Interviewer: Which surface does this nanobody cover on its target, an integrase from Clostridium, or possibly one domain of it?

Designer: A helix and a neighbouring strand, with hydrophobic side chains flanked by charged ones. No binding has been measured; every structure and effect here is a computed prediction.

Interviewer: The target sequence is: MPIVIGKEKDDDDRLYVTFNYTHDRVERIKRIEGHKWNAIKKHWSIPNNREAIDKIVLTFYDEEVMLDASLI

The starting nanobody is: QVQLVESGGGLVQAGGSLRLSCAASGRGFGLLATGWFRQAPGKEREFVAAIIWVPGRDYYADSVKGRFTISRDNAKNTVYLQMNSLKPEDTAVYYCAATNRTSRRGGKEQKYNYWGQGTQVTVSS

Modelled complex:
Amino acid sequence: MPIVIGKEKDDDDRLYVTFNYTHDRVERIKRIEGHKWNAIKKHWSIPNNREAIDKIVLTFYDEEVMLDASLI
Amino acid sequence: QVQLVESGGGLVQAGGSLRLSCAASGRGFGLLATGWFRQAPGKEREFVAAIIWVPGRDYYADSVKGRFTISRDNAKNTVYLQMNSLKPEDTAVYYCAATNRTSRRGGKEQKYNYWGQGTQVTVSS
Repeated sequence: MPIVIGKEKDDDDRLYVTFNYTHDRVERIKRIEGHKWNAIKKHWSIPNNREAIDKIVLTFYDEEVMLDASLI
Repeated sequence: QVQLVESGGGLVQAGGSLRLSCAASGRGFGLLATGWFRQAPGKEREFVAAIIWVPGRDYYADSVKGRFTISRDNAKNTVYLQMNSLKPEDTAVYYCAATNRTSRRGGKEQKYNYWGQGTQVTVSS
């Protein structure tokens, strides 16, 4: 199951990041500067910029990363 | 919403060169991985080359390594395929394709969500 990045619906400055849970994936998302857990929507978020997206791809180097249609 | 248009195809002698362009509409193009596929008459479409948005990640089919180079100009929303030392077996319709996902290998056609209409490349002996 890929790591999915998309736009936060109600916050233009954030991207959501979703994945099926593993301990390793959670440890890796915590390496992204500006990561936050959104307890209401039950997903992770990161800053909405190209640098954060690149860091996800680099940090999850052995996994598939998918960009949601909301980003394109 | 992303639309891809190939150009640069044509007729060329063996040993010659061509540069294909894939121009994209849409602001998100710089976030997409982009690849080239080709299809010769009577054959299945095959992978040629791919470039992802993360620097240093470009991939080639073995049959074109050392002869073809994929590159990107993000300011123009354009991906290029420089084809050198062309052979008659390179004759095909070349398709530009893009995907919203990274791939450990750029060659899996089913990962690509956006496709151009193709441009004919004919290499004469």

Numbering is sequential along each chain, not by an antibody scheme. Where do the loops sit?

Designer: CDR1 and CDR2 meet the target's helix around Arg50 and Val57. CDR3 hydrogen-bonds to the backbone of target Val65 and Leu67 and forms salt bridges with Glu64.

Interviewer: The first candidate is Ser103Thr, in CDR3, where the serine makes no steady contact. How does binding respond?

Designer: It is predicted to improve, so this becomes the running best. The contacts don't explain why: threonine finds no steady partner, binder Asn100 stops packing on target Leu67, and binder Arg27 nears the like-charged target Lys7.

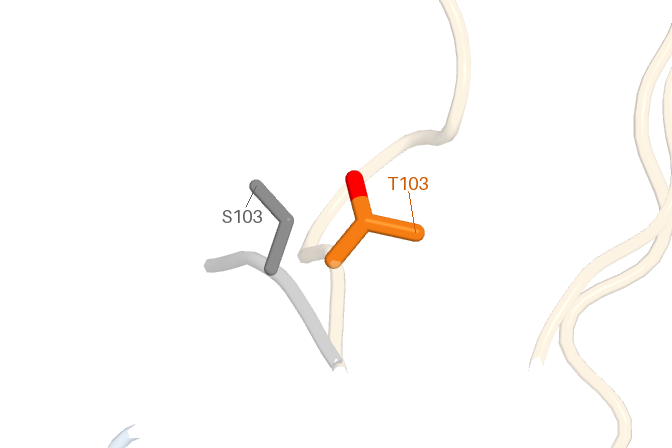
Ser103Thr, with no target residue near enough to draw; close-ups show old side chains gray, new ones orange and target residues blue. Throughout, dashed lines are the polar contacts of just the one model drawn; the text goes by what most predictions agree on, which may be fewer bonds.

Interviewer: Take Phe29Leu/Leu31Trp/Leu32Ile/Pro55Leu. In CDR1, Phe29 packs on target Asn49, Arg50 and Ile53, Leu31 grazes Arg50 and Leu67, and Leu32 rests on Leu67. CDR2's Pro55 grazes Leu58. Stronger or weaker?

Designer: Much weaker, by prediction. Trp31 reaches target Ile72, Ile32 keeps Leu67 and Leu55 packs on Val57 and Leu58, but Leu29 loses its hold. That loss may contribute, though it isn't isolated.

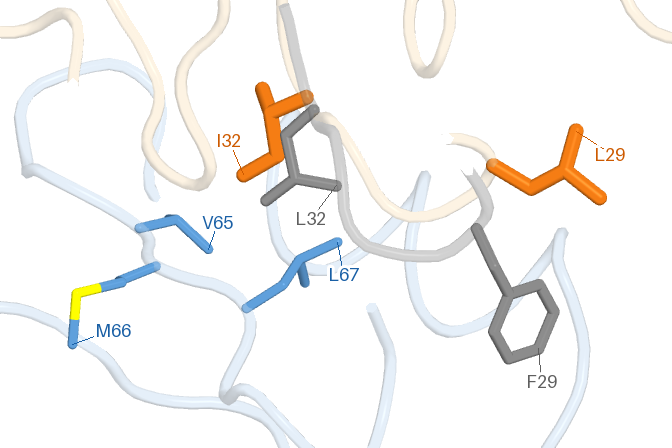
Phe29Leu and Leu32Ile near target Val65, Met66 and Leu67, with the old binder overlaid on the new pose.

Interviewer: Gly30Val/Leu32Tyr/Asn100Trp? Gly30 brushes target Leu67, Leu71 and Ile72, Leu32 packs on Leu67, and Asn100 bonds to Leu67's backbone and touches Ile72. Does that strengthen or weaken binding?

Designer: It is predicted to weaken it greatly, leaving no reliable pose. Three larger side chains may crowd this patch.

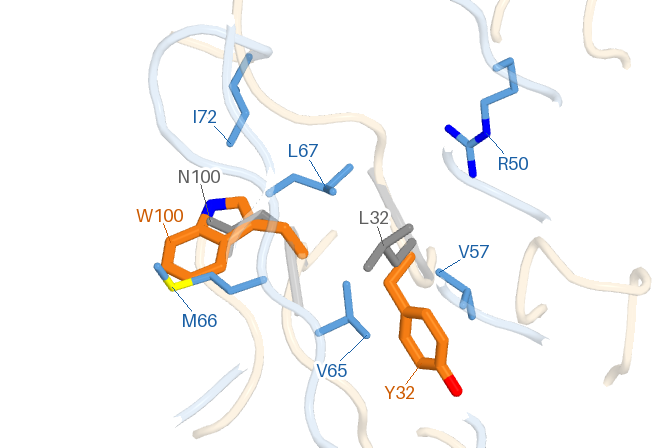
Asn100Trp and Leu32Tyr, overlaid on the earlier pose, near target Val57, Leu67 and Ile72.

Interviewer: Thr102Ala/Arg104Pro/Lys111Arg alters CDR3. Thr102 packs on target Val57 and bonds to Val65 through both backbone and side chain. Arg104 has no steady partner, and Lys111 pairs with Glu64. Does this favour binding?

Designer: The prediction disfavours it. Arg111 keeps the salt bridge and Pro104 stays free, but Ala102 lacks the hydroxyl that bonded to Val65. Binder Arg72 also approaches target Arg50. Either could cost something.

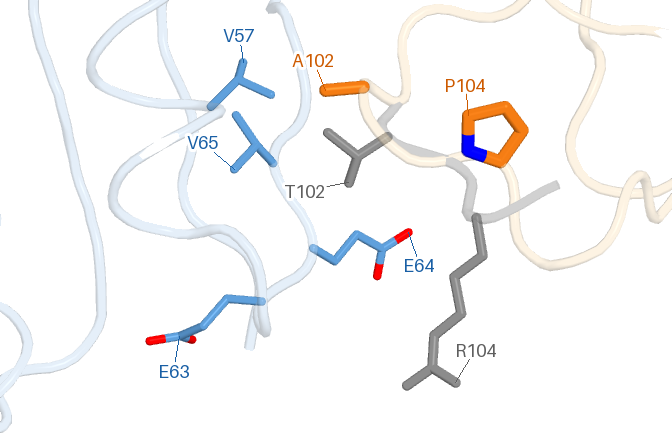
Thr102Ala and Arg104Pro near target Val57, Glu64 and Val65.

Interviewer: In Leu32Trp/Arg101Asn, the leucine sits on target Leu67, while the arginine packs on Met66 and salt-bridges to Glu64. What is the outcome?

Designer: Severely impaired predicted binding, with no dependable placement. Tryptophan may be too bulky, and asparagine offers neither arginine's reach nor its charge.

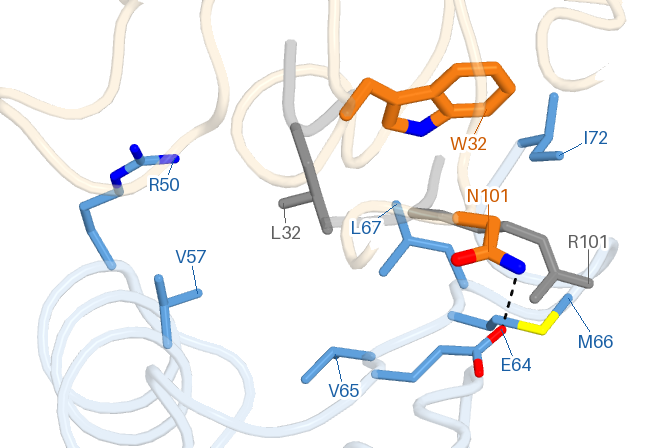
Arg101Asn and Leu32Trp near target Glu64, Met66 and Leu67.

Interviewer: And Thr102Ala alone, at that contact with target Val57 and Val65? A stronger or weaker binder?

Designer: Far weaker in the model. Alanine keeps the packing and the backbone bond, so the missing hydroxyl bond probably matters in this setting.

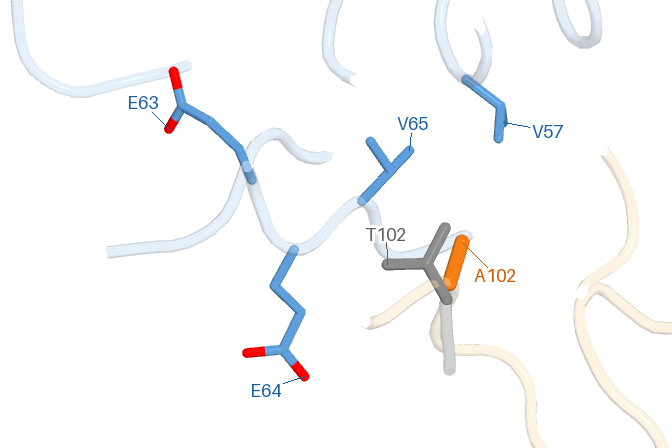
Thr102Ala near target Val57, Glu64 and Val65.

Interviewer: Gly28Ala/Gly30Pro/Arg101Asp? Gly28 skims target Arg50, Gly30 skims Leu67, Leu71 and Ile72, and Arg101 holds Glu64 and Met66. Which way does binding move?

Designer: It is predicted to weaken sharply, and the pose becomes uncertain. Aspartate could repel target Glu64, and replacing both glycines may restrict CDR1's shape.

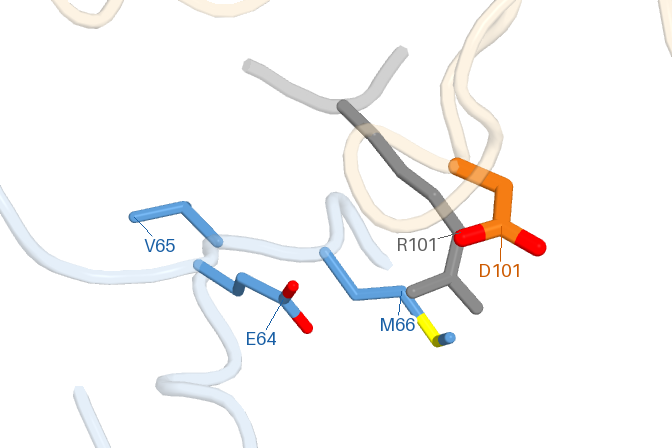
Arg101Asp near target Glu64, Val65 and Met66.

Interviewer: Consider Pro55Ile/Arg101Trp/Thr102Ala. Pro55 just reaches target Leu58, Arg101 engages Glu64 and Met66, and Thr102 engages Val57 and Val65. Favourable or unfavourable?

Designer: Favourable, by prediction, and all three carry forward. Ile55 packs on target Val57 and Leu58, Trp101 covers Pro2, Glu64 and Met66, and Ala102 keeps only its backbone bond. Binder Leu32 gains Val57 and Thr103 hydrogen-bonds to Glu64, while Lys111 loses its salt bridge and Phe29 leaves Ile53. Broader hydrophobic packing may outweigh the cost alanine showed alone.

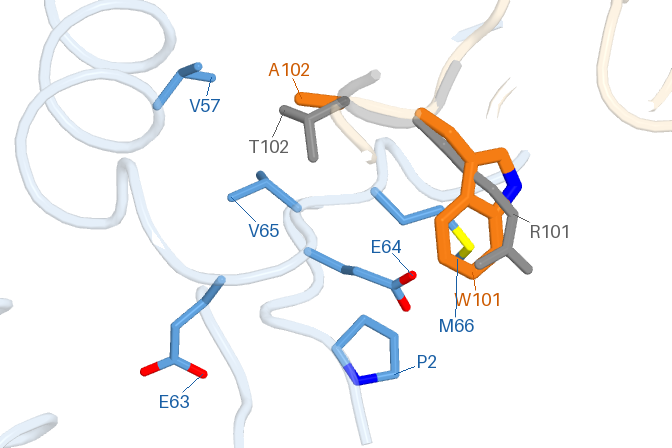
Arg101Trp and Thr102Ala near target Pro2, Glu64, Val65 and Met66.

Interviewer: How about Leu31Asn/Asn100Tyr/Trp101Phe/Tyr114Arg? Leu31's backbone bonds to target Arg50, Asn100 bonds to Leu67 and packs there and on Ile72, Trp101 covers Pro2, Glu64 and Met66, and CDR3's Tyr114 touches Ile72.

Designer: Predicted binding is badly impaired. The backbone bonds survive, but Tyr100 loses the side-chain bond to target Leu67, Phe101 misses Pro2 and Arg114 leaves Ile72. Binder Thr103 and Arg57 lose hydrogen bonds too. Extra packing by Phe29 apparently cannot compensate.

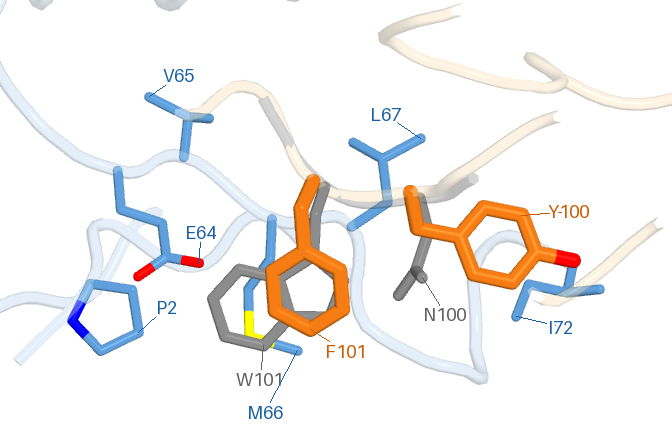
Asn100Tyr and Trp101Phe near target Pro2, Met66, Leu67 and Ile72.

Interviewer: In Trp53Leu/Asn113Ile, CDR2's Trp53 has no steady contact at this point, and CDR3's Asn113 packs on target Ile72. Stronger or weaker than the running best?

Designer: Predicted stronger, so both stay. Leu53 remains free and Ile113 packs on Ile72. A nonpolar partner plausibly suits that isoleucine, though either change could be responsible.

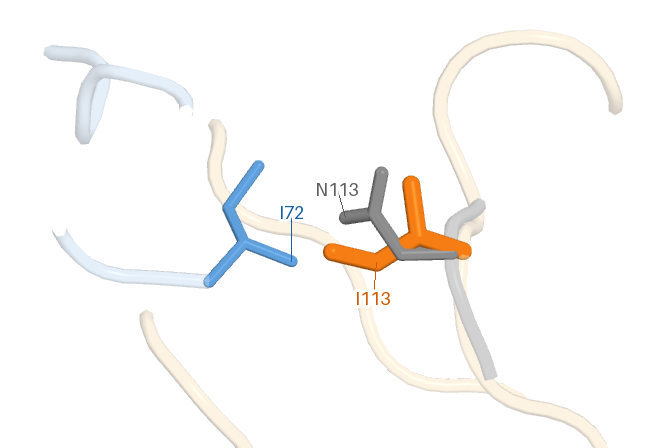
Asn113Ile beside target Ile72.

Interviewer: Does Gly28Ile, where the glycine skims target Arg50, strengthen or weaken binding?

Designer: Neither; predicted binding stays about the same, and glycine remains. Isoleucine also only skims Arg50, although binder Phe29 gains a backbone bond to it.

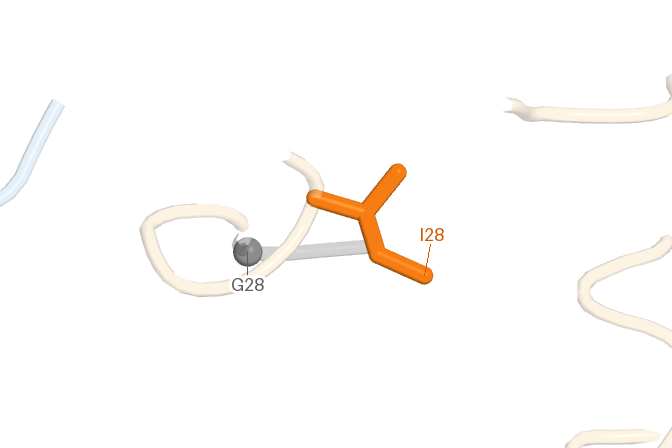
Gly28Ile, with no target residue near enough to draw.

Interviewer: Ile52Trp/Thr103Pro? CDR2's Ile52 brushes target Val57, and Thr103 packs on and hydrogen-bonds to Glu64. Does that favour binding?

Designer: The model strongly disfavours it. Trp52 finds no steady contact, Pro103 only grazes Glu64, and binder Arg105 loses its salt bridge there. Leaving that carboxylate without these polar partners is probably costly.

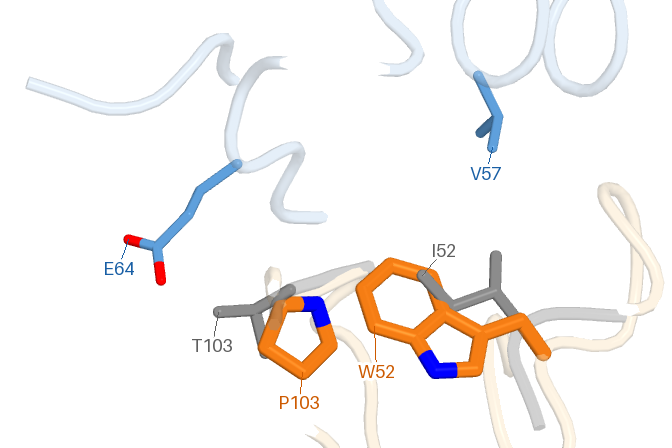
Thr103Pro and Ile52Trp near target Val57 and Glu64.

Interviewer: Take Leu32Phe/Trp101Met/Ala102Glu/Thr103Leu. Leu32 now packs on target Val57, Val65 and Leu67, while binder residues 101 to 103 hold Pro2, Glu64, Val65 and Met66. What happens?

Designer: Predicted binding is heavily impaired, without a trustworthy pose. Phenylalanine may crowd its site, glutamate brings negative charge near target Glu64, and leucine has no hydroxyl to offer it.

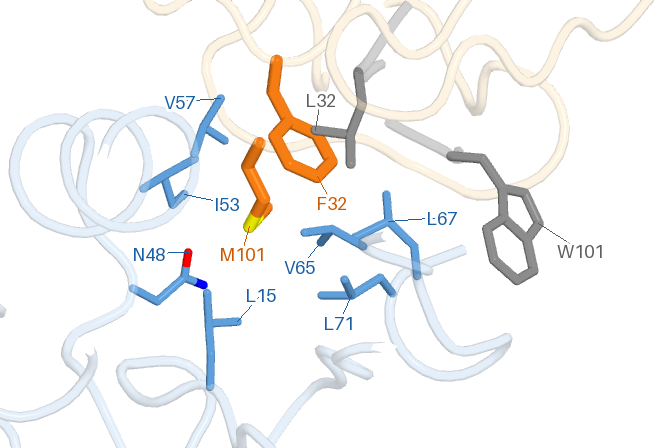
Leu32Phe and Trp101Met with target Ile53, Val57, Val65 and Leu67.

Interviewer: Leu31Ile/Arg57Trp/Gly106Met/Lys111Leu? Leu31's backbone bonds to target Arg50, CDR2's Arg57 bonds to the backbone of Tyr61, and CDR3's Gly106 and Lys111 lack steady contacts. Stronger or weaker?

Designer: Stronger, the model predicts, making this the running best. Ile31 keeps its bond, Trp57 packs on target Tyr61, and Met106 and Leu111 stay free. Binder Gly30 gains a backbone bond with Leu71, while Phe29 adds Asn48 and a bond to Arg50. Aromatic packing and a better-seated CDR1 may both help.

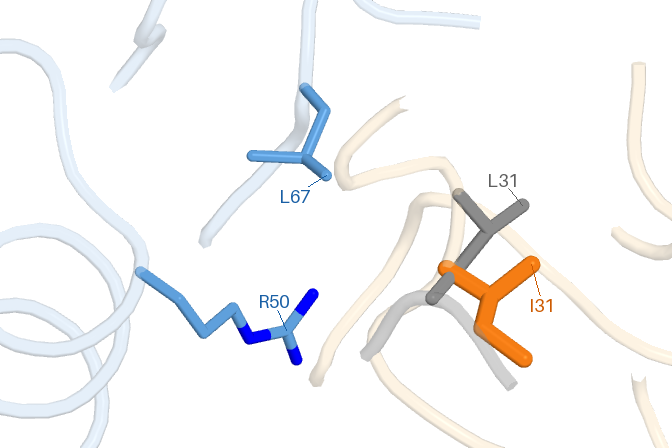
Leu31Ile near target Arg50 and Leu67.

Interviewer: Gly30Leu/Leu32Tyr/Asn100His/Tyr114Ala? Gly30 bonds to target Leu71, Leu32 sits among Val57, Val65 and Leu67, Asn100 holds Leu67 and Ile72, and Tyr114 grazes Ile72. Does binding strengthen?

Designer: It is predicted to weaken drastically, with no settled pose. Added bulk at 30, 32 and 100 could disrupt the close backbone pairing.

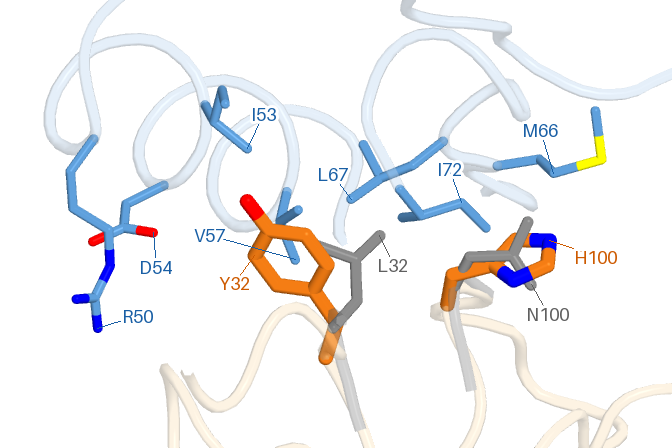
Leu32Tyr and Asn100His near target Val57, Leu67 and Ile72.

Interviewer: What about Gly30Leu/Ile55Thr/Ala102Gly/Tyr114His? Gly30 and Ala102 bond to the backbone of target Leu71 and Val65 respectively, Ile55 packs on Val57 and Tyr61, and Tyr114 brushes Ile72.

Designer: The prediction strongly disfavours it and cannot place the binder reliably. Leu30 may not fit, Thr55 offers less hydrophobic surface, and Gly102 may loosen the loop.

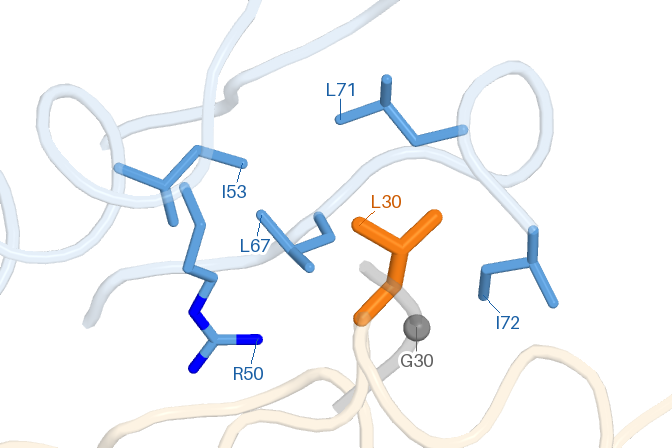
Gly30Leu near target Leu67, Leu71 and Ile72.

Interviewer: Gly30Met/Leu32Trp/Ile55Met replaces the glycine bonded to target Leu71, the leucine on Val57, Val65 and Leu67, and the isoleucine on Val57 and Tyr61. What is the effect?

Designer: Greatly impaired predicted binding, and no convincing pose. The new residues are all hydrophobic, so size or shape is the likelier problem.

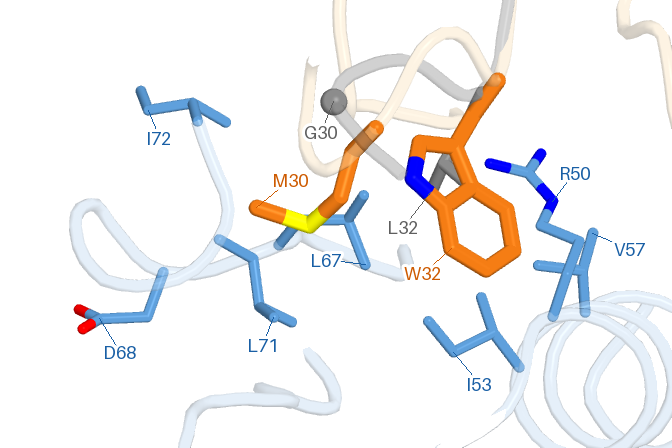
Leu32Trp and Gly30Met, overlaid on the earlier pose, near target Val57, Leu67 and Leu71.

Interviewer: Leu32Asp/Tyr114Asn alters that same leucine and the tyrosine brushing target Ile72. Stronger or weaker?

Designer: Predicted much weaker, with the placement again uncertain. Burying a charge among target Val57, Val65 and Leu67 is the likely penalty.

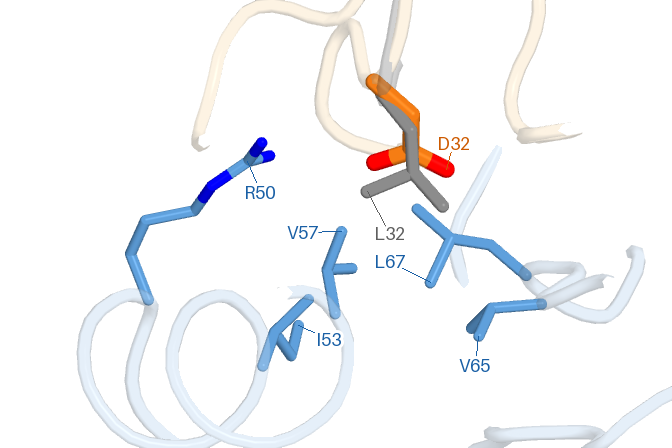
Leu32Asp, overlaid on the earlier pose, near target Val57, Val65 and Leu67.

Interviewer: In Phe29Met/Tyr114Asn, Phe29 packs on target Asn48, Asn49, Arg50 and Ile53, with a backbone bond to Arg50, and Tyr114 brushes Ile72. Does binding strengthen or weaken?

Designer: Neither; it is predicted to stay about level, and the running best stands. Met29 keeps the packing except on Asn48 but loses the bond, and Asn114 makes no steady contact. That tolerance points to Asp32 as the previous candidate's problem.

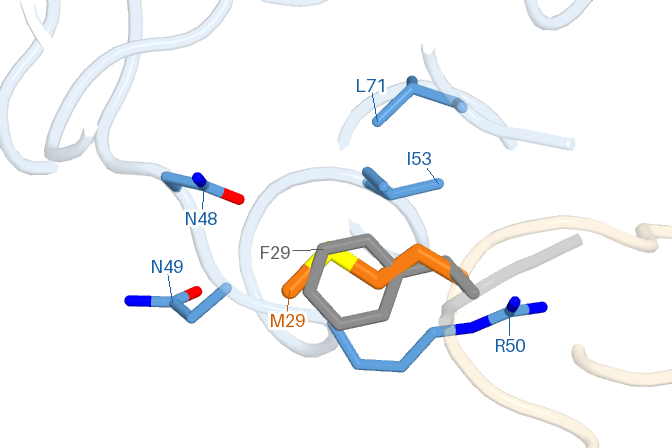
Phe29Met near target Asn48, Asn49, Arg50 and Ile53.

Interviewer: Which design is best overall?

Designer: The one combining Leu31Ile/Trp53Leu/Pro55Ile/Arg57Trp/Arg101Trp/Thr102Ala/Ser103Thr/Gly106Met/Lys111Leu/Asn113Ile. It is predicted to bind far better than the start, with a confidently modelled interface. Its sequence is: QVQLVESGGGLVQAGGSLRLSCAASGRGFGILATGWFRQAPGKEREFVAAIILVIGWDYYADSVKGRFTISRDNAKNTVYLQMNSLKPEDTAVYYCAATNWATRRMGKEQLYIYWGQGTQVTVSS

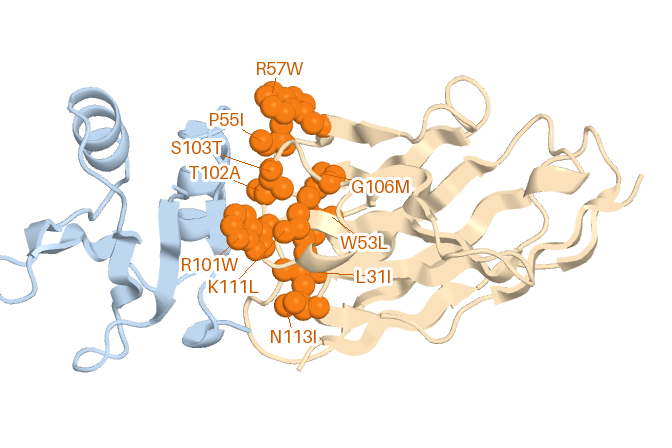
The final complex, with the target pale blue, the binder pale orange and side chains differing from the start as orange spheres.

Interviewer: What does this target want from a binder?

Designer: The predictions favour hydrophobic packing around backbone hydrogen bonds. Binder Gly30, Asn100 and Ala102 pair with target Leu71, Leu67 and Val65 respectively, and Leu32 fits among Val57, Val65 and Leu67. Position 29 suits phenylalanine or methionine against Arg50 and Ile53. Binder Val54, Ile55 and Trp57 cover the patch around Val57, Leu58 and Tyr61, Trp101 spans Pro2 and Met66, and Ile113 meets Ile72. Target Glu64 suits polar partners such as Thr103 and Arg105.

The predictions argue against enlarging Gly30 or Asn100, bulk or charge at 32, acidic residues near target Glu64, and removing Thr102's hydroxyl without gaining contacts elsewhere. Most of these lessons come from combined changes, so each position's share remains an inference.